# Recognizing a helical surface on a Bacteroidota tautomerase

A surface that mixes hydrocarbon with charge poses a double problem. A binder must cover the nonpolar side chains closely enough to displace water, while leaving polar groups solvated or giving them new partners. Here the surface belongs to a tautomerase from Bacteroidota, and the binder is a 91-residue miniprotein. All structures and binding outcomes in this account are computed predictions, and none has been measured.

Target sequence: MPYIQLEVRNHYPIETKKALAKAIGKAYAEIMEADIRRITVTIRELGDGSIWRCSEDEPWPAAIMMCDIRSGRPESMREELSKALVLLCNTHLELAVNELNIEFTQHSGDEMYHQWLGRLSDDWKPGGN

Starting binder: GRGRRRELAAEMLRELAEILMERFDRTAEETREYDSREDRRRVLMRVFERYSGIFLDIMEFAAERGDRDAVEELARLFRRFRRRALEELRR

Here is the predicted structure of the unmutated complex.
């Protein structure tokens, strides 16, 4: 079950967040060849002053996304997804240039439990869920 | 399969382009209240530059996927966006 956690400093209307979550799910399902129904997105609105990117001088406003996914997707798929996610977030949330970074964490399928499946998952394979 | 997923990605990219155009129009409407035409033009130019950058990134994404129809449609939308922006910047 892919889990996408987005942390941003601003607050947004519910409709904006719903539209973004929908778009993220569609992009993930298409690019990563996954079942859209397995995708969960959180949007954490931390508030001004609660998230920063460090530098040698002043810290900068930041946004970060952590994508917790099954192992097996090649780097090219993860890179394509990252580019799409940046476009989605910058458009829907009006993030600044270079504000969003994306990190991936990968795990075996047996680290995921689906209630409707009633068991741990399998690793990802091309053409699989 | 693959054709269906390419259609969904193209729809997503068109929707993003339309969001940018709608937000520009909203900014143009909201800034008509400004006392200074120069202040209005500065705001509109800043927004136009920002959204043009995103718009070009959207087209590049479509091109990298090999979706020539999406690139052509996005290019038509971009020319419309640019024309609309120039009209507002001249007011």
């Amino acid at each position: 079950m892919p889990y996408i956690q987005l942390e941003v400093r601003n607050h947004y209307p519910i409709e904006t967040k719903k539209a973004l979550a929908k778009a993220i799910g569609k992009a993930y399902a298409e690019i990563m060849e996954a079942d859209i129904r397995r995708i969960t997105v959180t949007i954490r609105e931390l508030g001004d002053g609660s998230i920063w990117r460090c530098s040698e001088d002043e810290p900068w406003p930041a946004a970060i996304m952590m994508c917790d996914i099954r192992s097996g997707r090649p780097e090219s798929m993860r890179e394509e997804l990252s580019k799409a996610l940046v476009l989605l977030c910058n458009t829907h949330l009006e993030l600044a240039v270079n504000e969003l970074n994306i990190e991936f964490t990968q795990h075996s399928g047996d680290e995921m439990y689906h209630q409707w499946l009633g068991r741990l998952s399998d690793d990802w394979k091309p053409g699989g869920n | 399969g693959r054709g269906r997923r390419r259609e969904l990605a193209a729809e997503m990219l068109r929707e993003l382009a339309e969001i940018l155009m709608e937000r520009f129009d909203r900014t143009a409407e909201e800034t008509r209240e400004y006392d200074s035409r120069e202040d209005r033009r500065r705001v509109l130019m800043r927004v136009f530059e920002r959204y043009s950058g995103i718009f070009l990134d959207i087209m590049e994404f479509a091109a990298e996927r090999g979706d020539r129809d999406a690139v052509e449609e996005l290019a038509r939308l971009f020319r419309r966006f640019r024309r609309r922006a120039l009209e507002e910047l001249r007011r």

The binder presents two helices. On the first, Met12, Leu16, Ile19 and Leu20 cover a patch formed by the target's Leu87, Leu88 and Thr91. On the second, Phe61 lies against the target's Glu80, Lys83, Ala84 and Leu87. Salt bridges flank these contacts. Each variant carries one or more replacements in the binder and is compared with the baseline, the best design up to that point.

## Ile58Met

Predicted affinity rises sharply with Ile58Met. On the second helix, isoleucine only grazes the target's Leu87, whereas methionine rests against it, probably because its longer, flexible chain can span the gap. The binder's Arg50 also shifts from the target's Glu94 to Val97. This variant becomes the baseline.

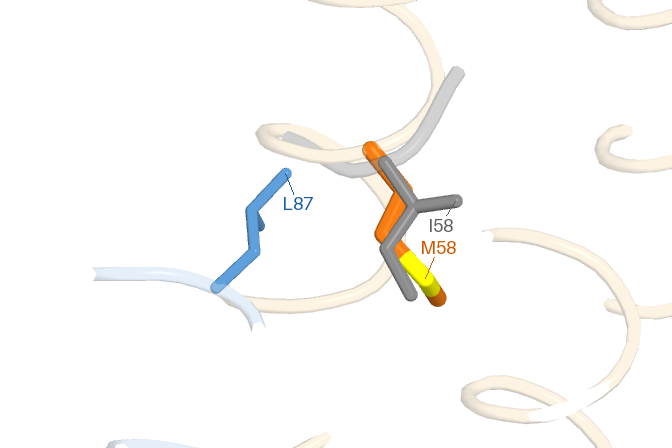
Ile58Met beside the target's Leu87, with the old side chain gray, the new one orange and target residues blue. Only one of the repeated predictions is pictured each time, with dashes for its possible hydrogen bonds; the text counts only contacts that most of the models share.

## Arg65Ala

Arg65Ala lowers predicted affinity. Arginine on the second helix forms a salt bridge with the target's Glu80, while alanine has neither the reach nor the charge and makes no lasting contact. The binder's Arg50 also leaves the target's Val97. The lost ion pair is the likeliest cause, and Arg65 stays.

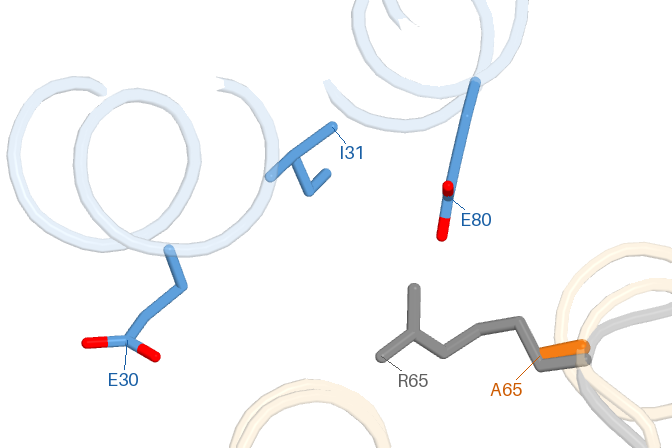
Arg65Ala with the target's Glu30, Ile31 and Glu80.

## Leu8Ile, Leu16His and Arg50Asp

Together, Leu8Ile, Leu16His and Arg50Asp are predicted to be very harmful, and no reliable complex emerges. In the baseline, Leu8 touches the target's Glu30, Leu16 covers the nonpolar patch, and Arg50 hydrogen-bonds to the backbone of the target's Leu95 while lying along Ala96 and Val97. A polar ring on the patch or a carboxylate near the acidic loop could each be costly, but their effects cannot be separated. None is kept.

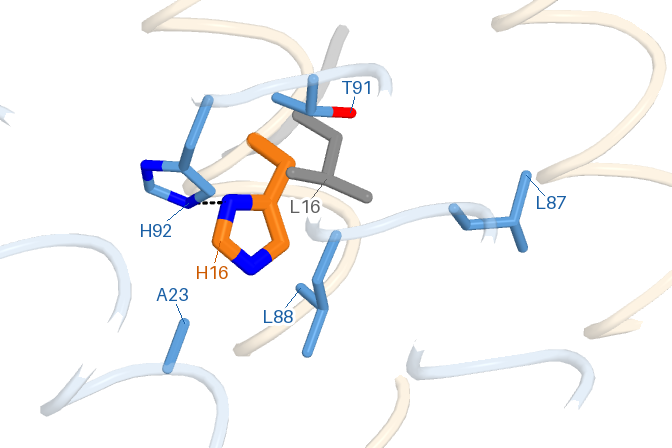
Leu16His with the target's Ala23, Leu87, Leu88, Thr91 and His92.

## Met58His

With Met58His alone, predicted affinity falls steeply. Methionine supplies a nonpolar contact with the target's Leu87; with histidine, the binder cannot be placed with any certainty. A plausible reason is that imidazole needs hydrogen-bond partners, which a leucine side chain cannot offer. Met58 remains.

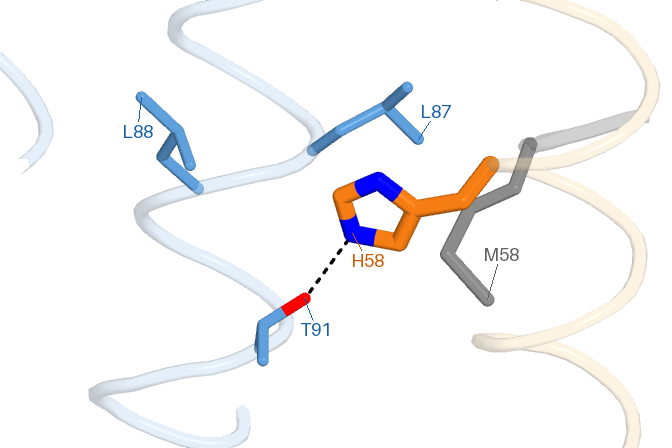
Met58His with the target's Leu87, Leu88 and Thr91.

## Glu11Trp and Arg50Val

The variant carrying Glu11Trp and Arg50Val is predicted to bind far more weakly and has no dependable binding geometry. Glu11, on the first helix, pairs with the target's Lys26, and tryptophan removes that charge. Valine cannot reproduce the side-chain hydrogen bond from Arg50 to the backbone of the target's Leu95. Either loss may matter, and the baseline stands.

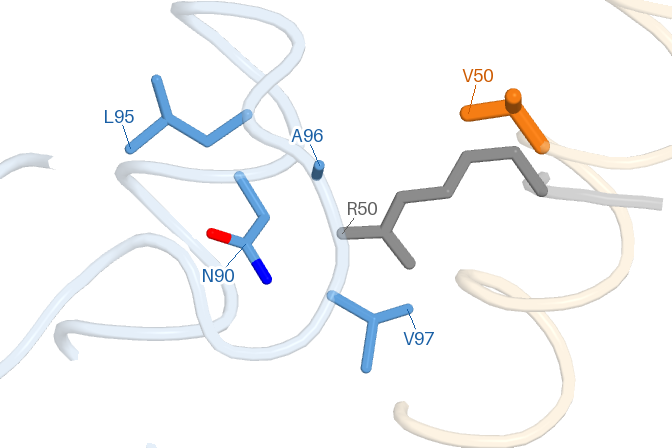
Arg50Val with the target's Asn90, Leu95, Ala96 and Val97.

## Arg50Asn and Phe61Met

Predicted affinity is much lower with Arg50Asn and Phe61Met, and again the complex is unresolved. Asparagine can donate a hydrogen bond but may be too short to reach the target's Leu95. Methionine lacks the flat face that Phe61 lays across the target's Glu80, Lys83, Ala84 and Leu87. Their shares of the loss are unknown, and both are dropped.

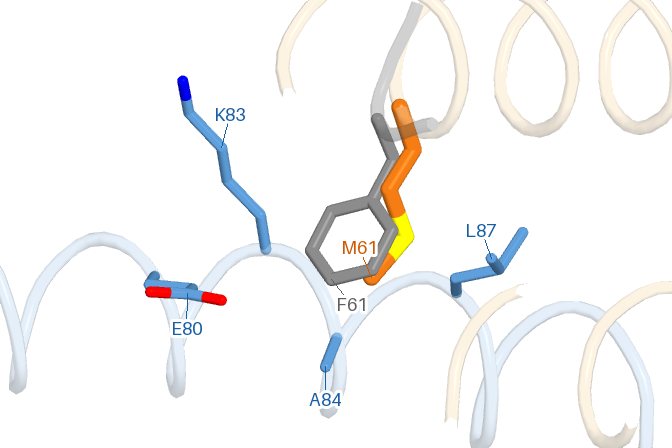
Phe61Met with the target's Glu80, Lys83, Ala84 and Leu87.

## Leu8Phe

Leu8Phe increases predicted affinity. From the first helix, leucine reaches only the target's Glu30, while phenylalanine spreads over Lys26, Ala27, Glu30 and Ile31. Even charged residues have hydrocarbon stems, and the gain probably comes from covering these along with their nonpolar neighbors. Phe8 joins the baseline.

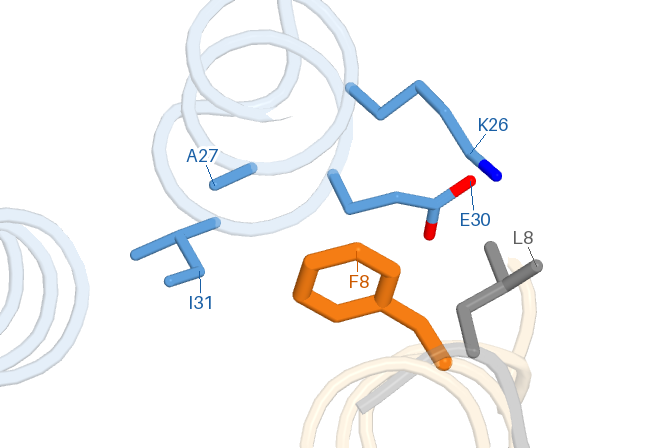
Leu8Phe with the target's Lys26, Ala27, Glu30 and Ile31.

## Arg23Lys and Tyr51Phe

The pair Arg23Lys and Tyr51Phe is predicted to be helpful. Lysine, on the first helix, preserves the salt bridge to the target's Glu94 and the hydrogen bond to the His92 backbone, but loses the one to the Thr91 backbone. On the second helix, Phe51 leans against Glu94 where tyrosine hydrogen-bonded to it. The binder's Arg5 gains contact with the target's Glu80, and Ile19 leaves the target's His92. These changes do not clearly explain the gain or assign it to either replacement. Both are carried forward.

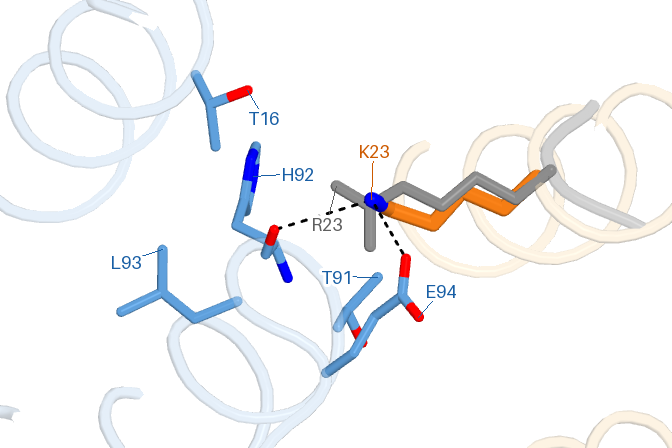
Arg23Lys with the target's Thr16, Thr91, His92, Leu93 and Glu94.

## Arg6Gly, Lys23Arg and Ile54Val

Combining Arg6Gly, Lys23Arg and Ile54Val decreases predicted affinity. Position 6 has no stable contact before or after, although glycine can loosen a helix. Arg23 still pairs with the target's Glu94 but trades His92 for the Thr91 backbone. Val54, on the second helix, gives up isoleucine's contact with the target's Asn90 and only brushes Thr91. The binder's Arg5 and Phe8 also lose the target's Glu80 and Lys26, respectively. With so much altered, this does not establish that lysine is preferable to arginine. The baseline is unchanged.

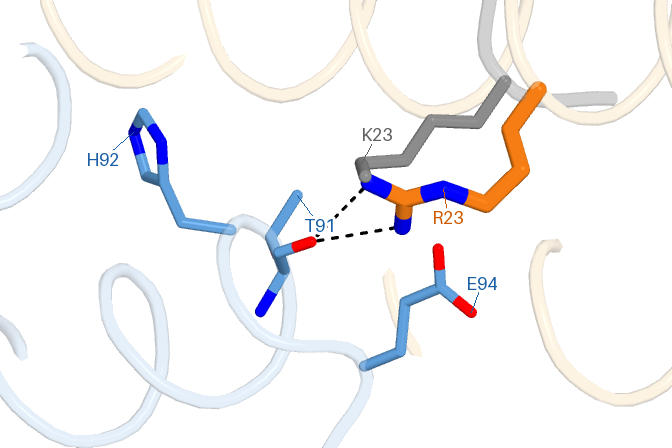
Lys23Arg with the target's Thr91, His92 and Glu94.

## Leu16Asn and Glu64Ser

Leu16Asn with Glu64Ser is predicted to bind more weakly. Asparagine hydrogen-bonds to the target's Thr91 and the Leu87 backbone, but no longer covers Leu87 and Leu88. Serine, on the second helix, loses the salt bridge from Glu64 to the target's Lys83. The new hydrogen bonds evidently do not repay the combined losses, perhaps because they merely replace bonds to water. Neither replacement is retained.

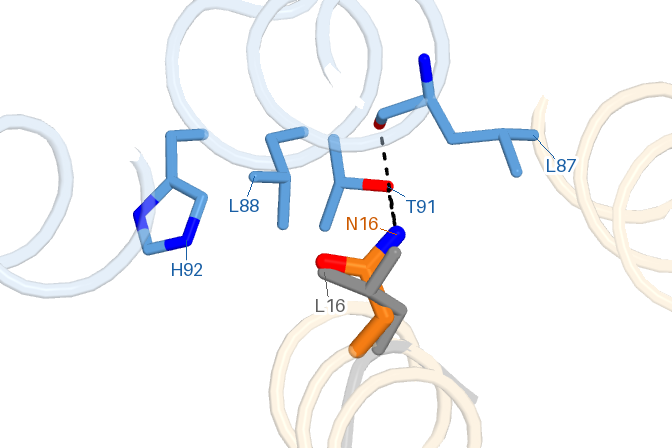
Leu16Asn with the target's Leu87, Leu88, Thr91 and His92.

## Asp67Asn

Asp67Asn leaves predicted affinity about the same. This binder loop position makes no persistent target contact in either form. The binder's Arg5 loses its salt bridge to the target's Glu80 without apparent cost, suggesting that this pairing is dispensable. Asp67 stays.

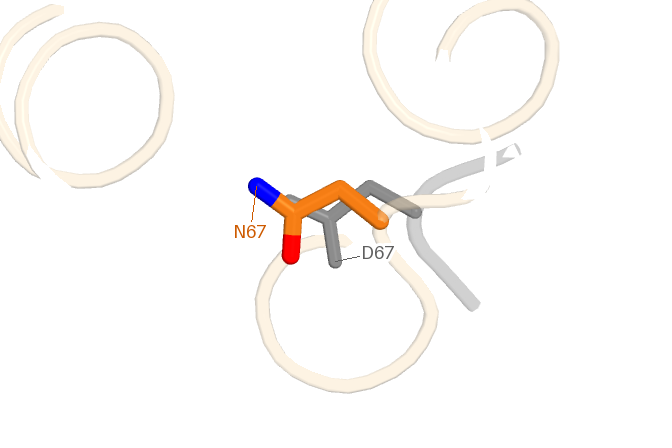
Asp67Asn, with no target residue near enough to be drawn.

## Ile19Ser and Glu64Asp

A large fall in predicted affinity follows Ile19Ser and Glu64Asp. Isoleucine sits against the target's Thr91, which the small, polar serine scarcely reaches. Aspartate keeps the salt bridge to the target's Lys83. Lost cover over Thr91 is therefore the more visible explanation, though aspartate is also a poorer helix former, and the binder's Arg5 and Arg50 lose the target's Glu80 and Val97, respectively. The variant is set aside.

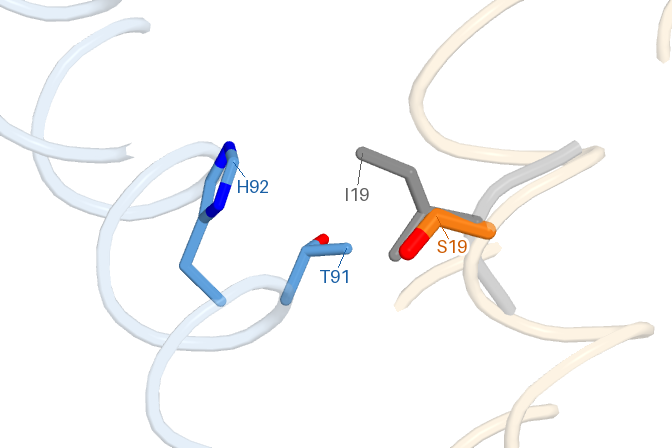
Ile19Ser with the target's Thr91 and His92.

## Arg5Lys, Leu16Gly and Arg50His

Predicted affinity is lower with Arg5Lys, Leu16Gly and Arg50His. Lys5 retains a salt bridge to the target's Glu33 but loses Ile31 and Glu80. Gly16 vacates the nonpolar patch, keeping only a faint contact with Thr91. His50 preserves the hydrogen bond to the target's Leu95 backbone while moving from Ala96 and Val97 to Glu94. The binder's Met58 also parts from the target's Leu87. Thinner nonpolar coverage may explain the decline, and none of these replacements is adopted.

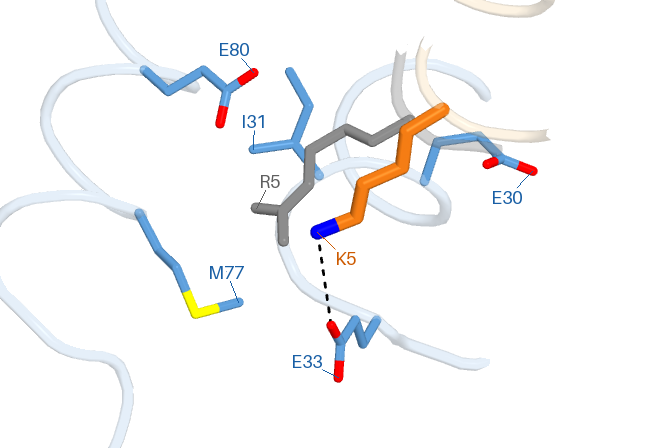
Arg5Lys with the target's Glu30, Ile31, Glu33, Met77 and Glu80.

## Ala9Ile, Val47Lys and Met58Phe

The combination of Ala9Ile, Val47Lys and Met58Phe is predicted to bind more tightly. Positions 9 and 47 previously had no sustained contact. Now Ile9, on the first helix, just reaches the target's Glu80, and Lys47, on the second, forms a salt bridge with Glu94. Phe58 maintains contact with the target's Leu87, suggesting that histidine's difficulty here is polarity more than ring size. The new ion pair is an appealing explanation, but its effect is not isolated. All three enter the baseline.

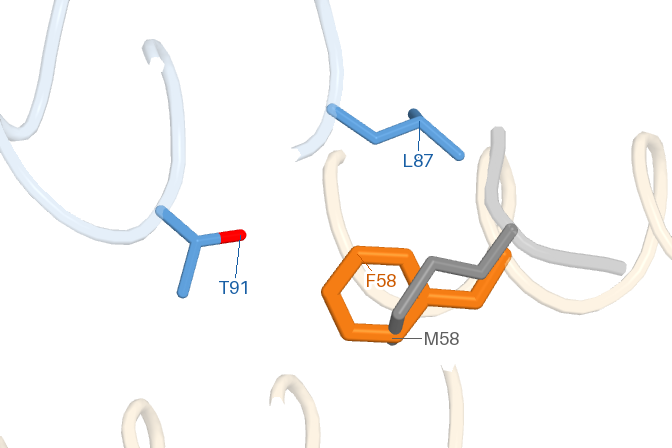
Met58Phe with the target's Leu87 and Thr91.

## Leu16Phe

Leu16Phe greatly decreases predicted affinity. Like leucine, phenylalanine contacts the target's Leu87, Leu88 and Thr91. However, the binder's Met12 loses Leu88, and Arg50 abandons Ala96 and moves its hydrogen bond from the Leu95 backbone to that of Glu94. The ring seems too bulky to fit without displacing its neighbors. Since the histidine, asparagine and glycine variants also fare worse, albeit alongside other replacements, both size and nonpolar character probably matter. Leu16 is kept.

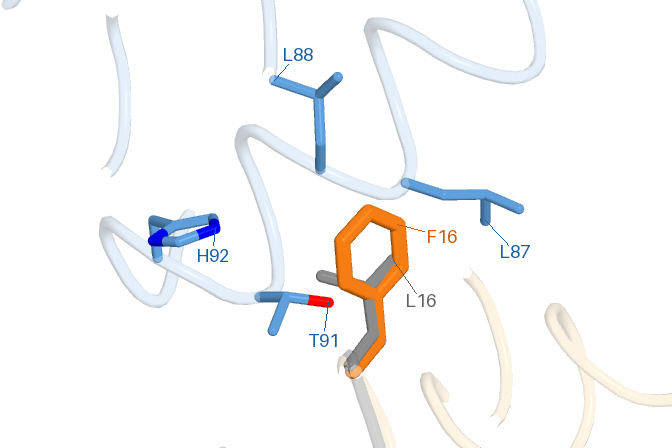
Leu16Phe with the target's Leu87, Leu88, Thr91 and His92.

## Arg5Tyr

Arg5Tyr is predicted to be harmless, with no clear benefit. Arginine's salt bridge to the target's Glu33 gives way to a ring that lies against Glu30, Ile31 and Glu80 and hydrogen-bonds to Glu80. Meanwhile the binder's Arg4 loses its salt bridge to Glu30, and Phe58 gains the target's Thr91. Gains and losses appear to cancel, so the baseline keeps Arg5.

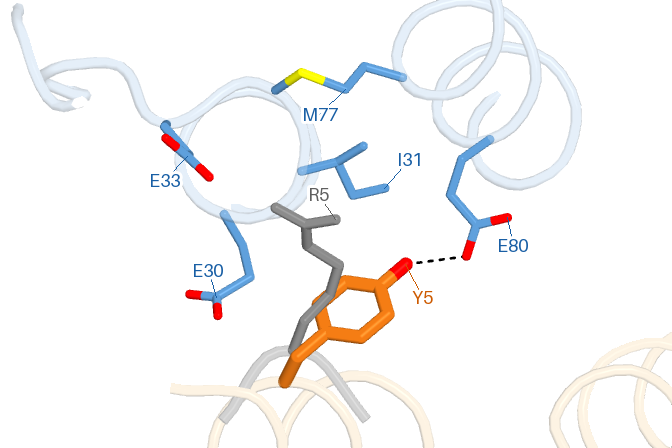
Arg5Tyr with the target's Glu30, Ile31, Glu33, Met77 and Glu80.

## Phe61Leu

Predicted affinity falls with Phe61Leu. Leucine still touches the target's Lys83 and Leu87 but misses Ala84, and the binder's Arg50 slips from the target's Leu95 and Val97 toward Glu94. The broad ring probably fills the space above the small alanine better, a reading consistent with the earlier methionine variant. Phe61 remains.

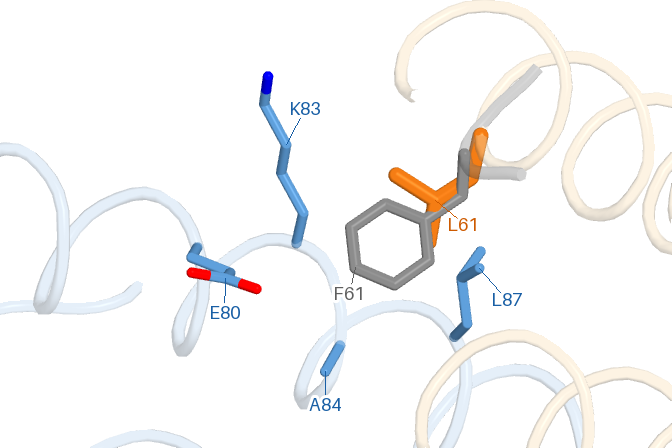
Phe61Leu with the target's Glu80, Lys83, Ala84 and Leu87.

## The resulting design

The best design overall carries Leu8Phe, Ala9Ile, Arg23Lys, Val47Lys, Tyr51Phe and Ile58Phe. Its predicted affinity is far higher than that of the starting binder, and its interface is modelled with confidence.

Final binder: GRGRRREFIAEMLRELAEILMEKFDRTAEETREYDSREDRRRVLMRKFERFSGIFLDFMEFAAERGDRDAVEELARLFRRFRRRALEELRR

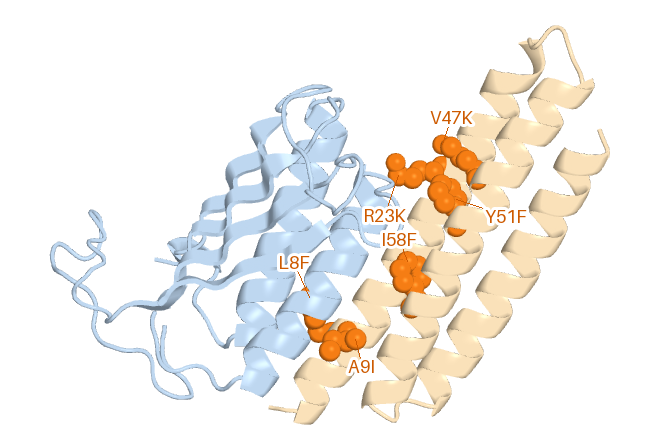
The final complex, with the target pale blue, the binder pale orange and side chains that differ from the start shown as orange spheres.

## What this target asks of a binder

The predictions favor closely fitted nonpolar cover over the target's Leu87, Leu88 and Thr91. In the binder, this means leucine at 16, supported by Met12, Ile19 and Leu20, and methionine or phenylalanine at 58. Aromatic breadth is favored at 61, over the target's Ala84, and at 8, over the helix bearing Lys26 and Glu30.

Around this center, the predictions favor complementary charge. The binder's Arg65 pairs with the target's Glu80, Glu64 with Lys83, and Lys23 and Lys47 with Glu94, although only Arg65 is tested alone. Arg50 grips the target's loop from Leu95 to Val97, and every variant replacing it fares worse, always in company with other changes. Binder positions 5 and 67 allow some latitude.

The changes to avoid, on these predictions, are polar or very small side chains over the nonpolar patch, a bulky ring at 16, a smaller side chain at 61 and loss of the arginine at 65. Nonpolar bulk is predicted to help only where the surface has room for it.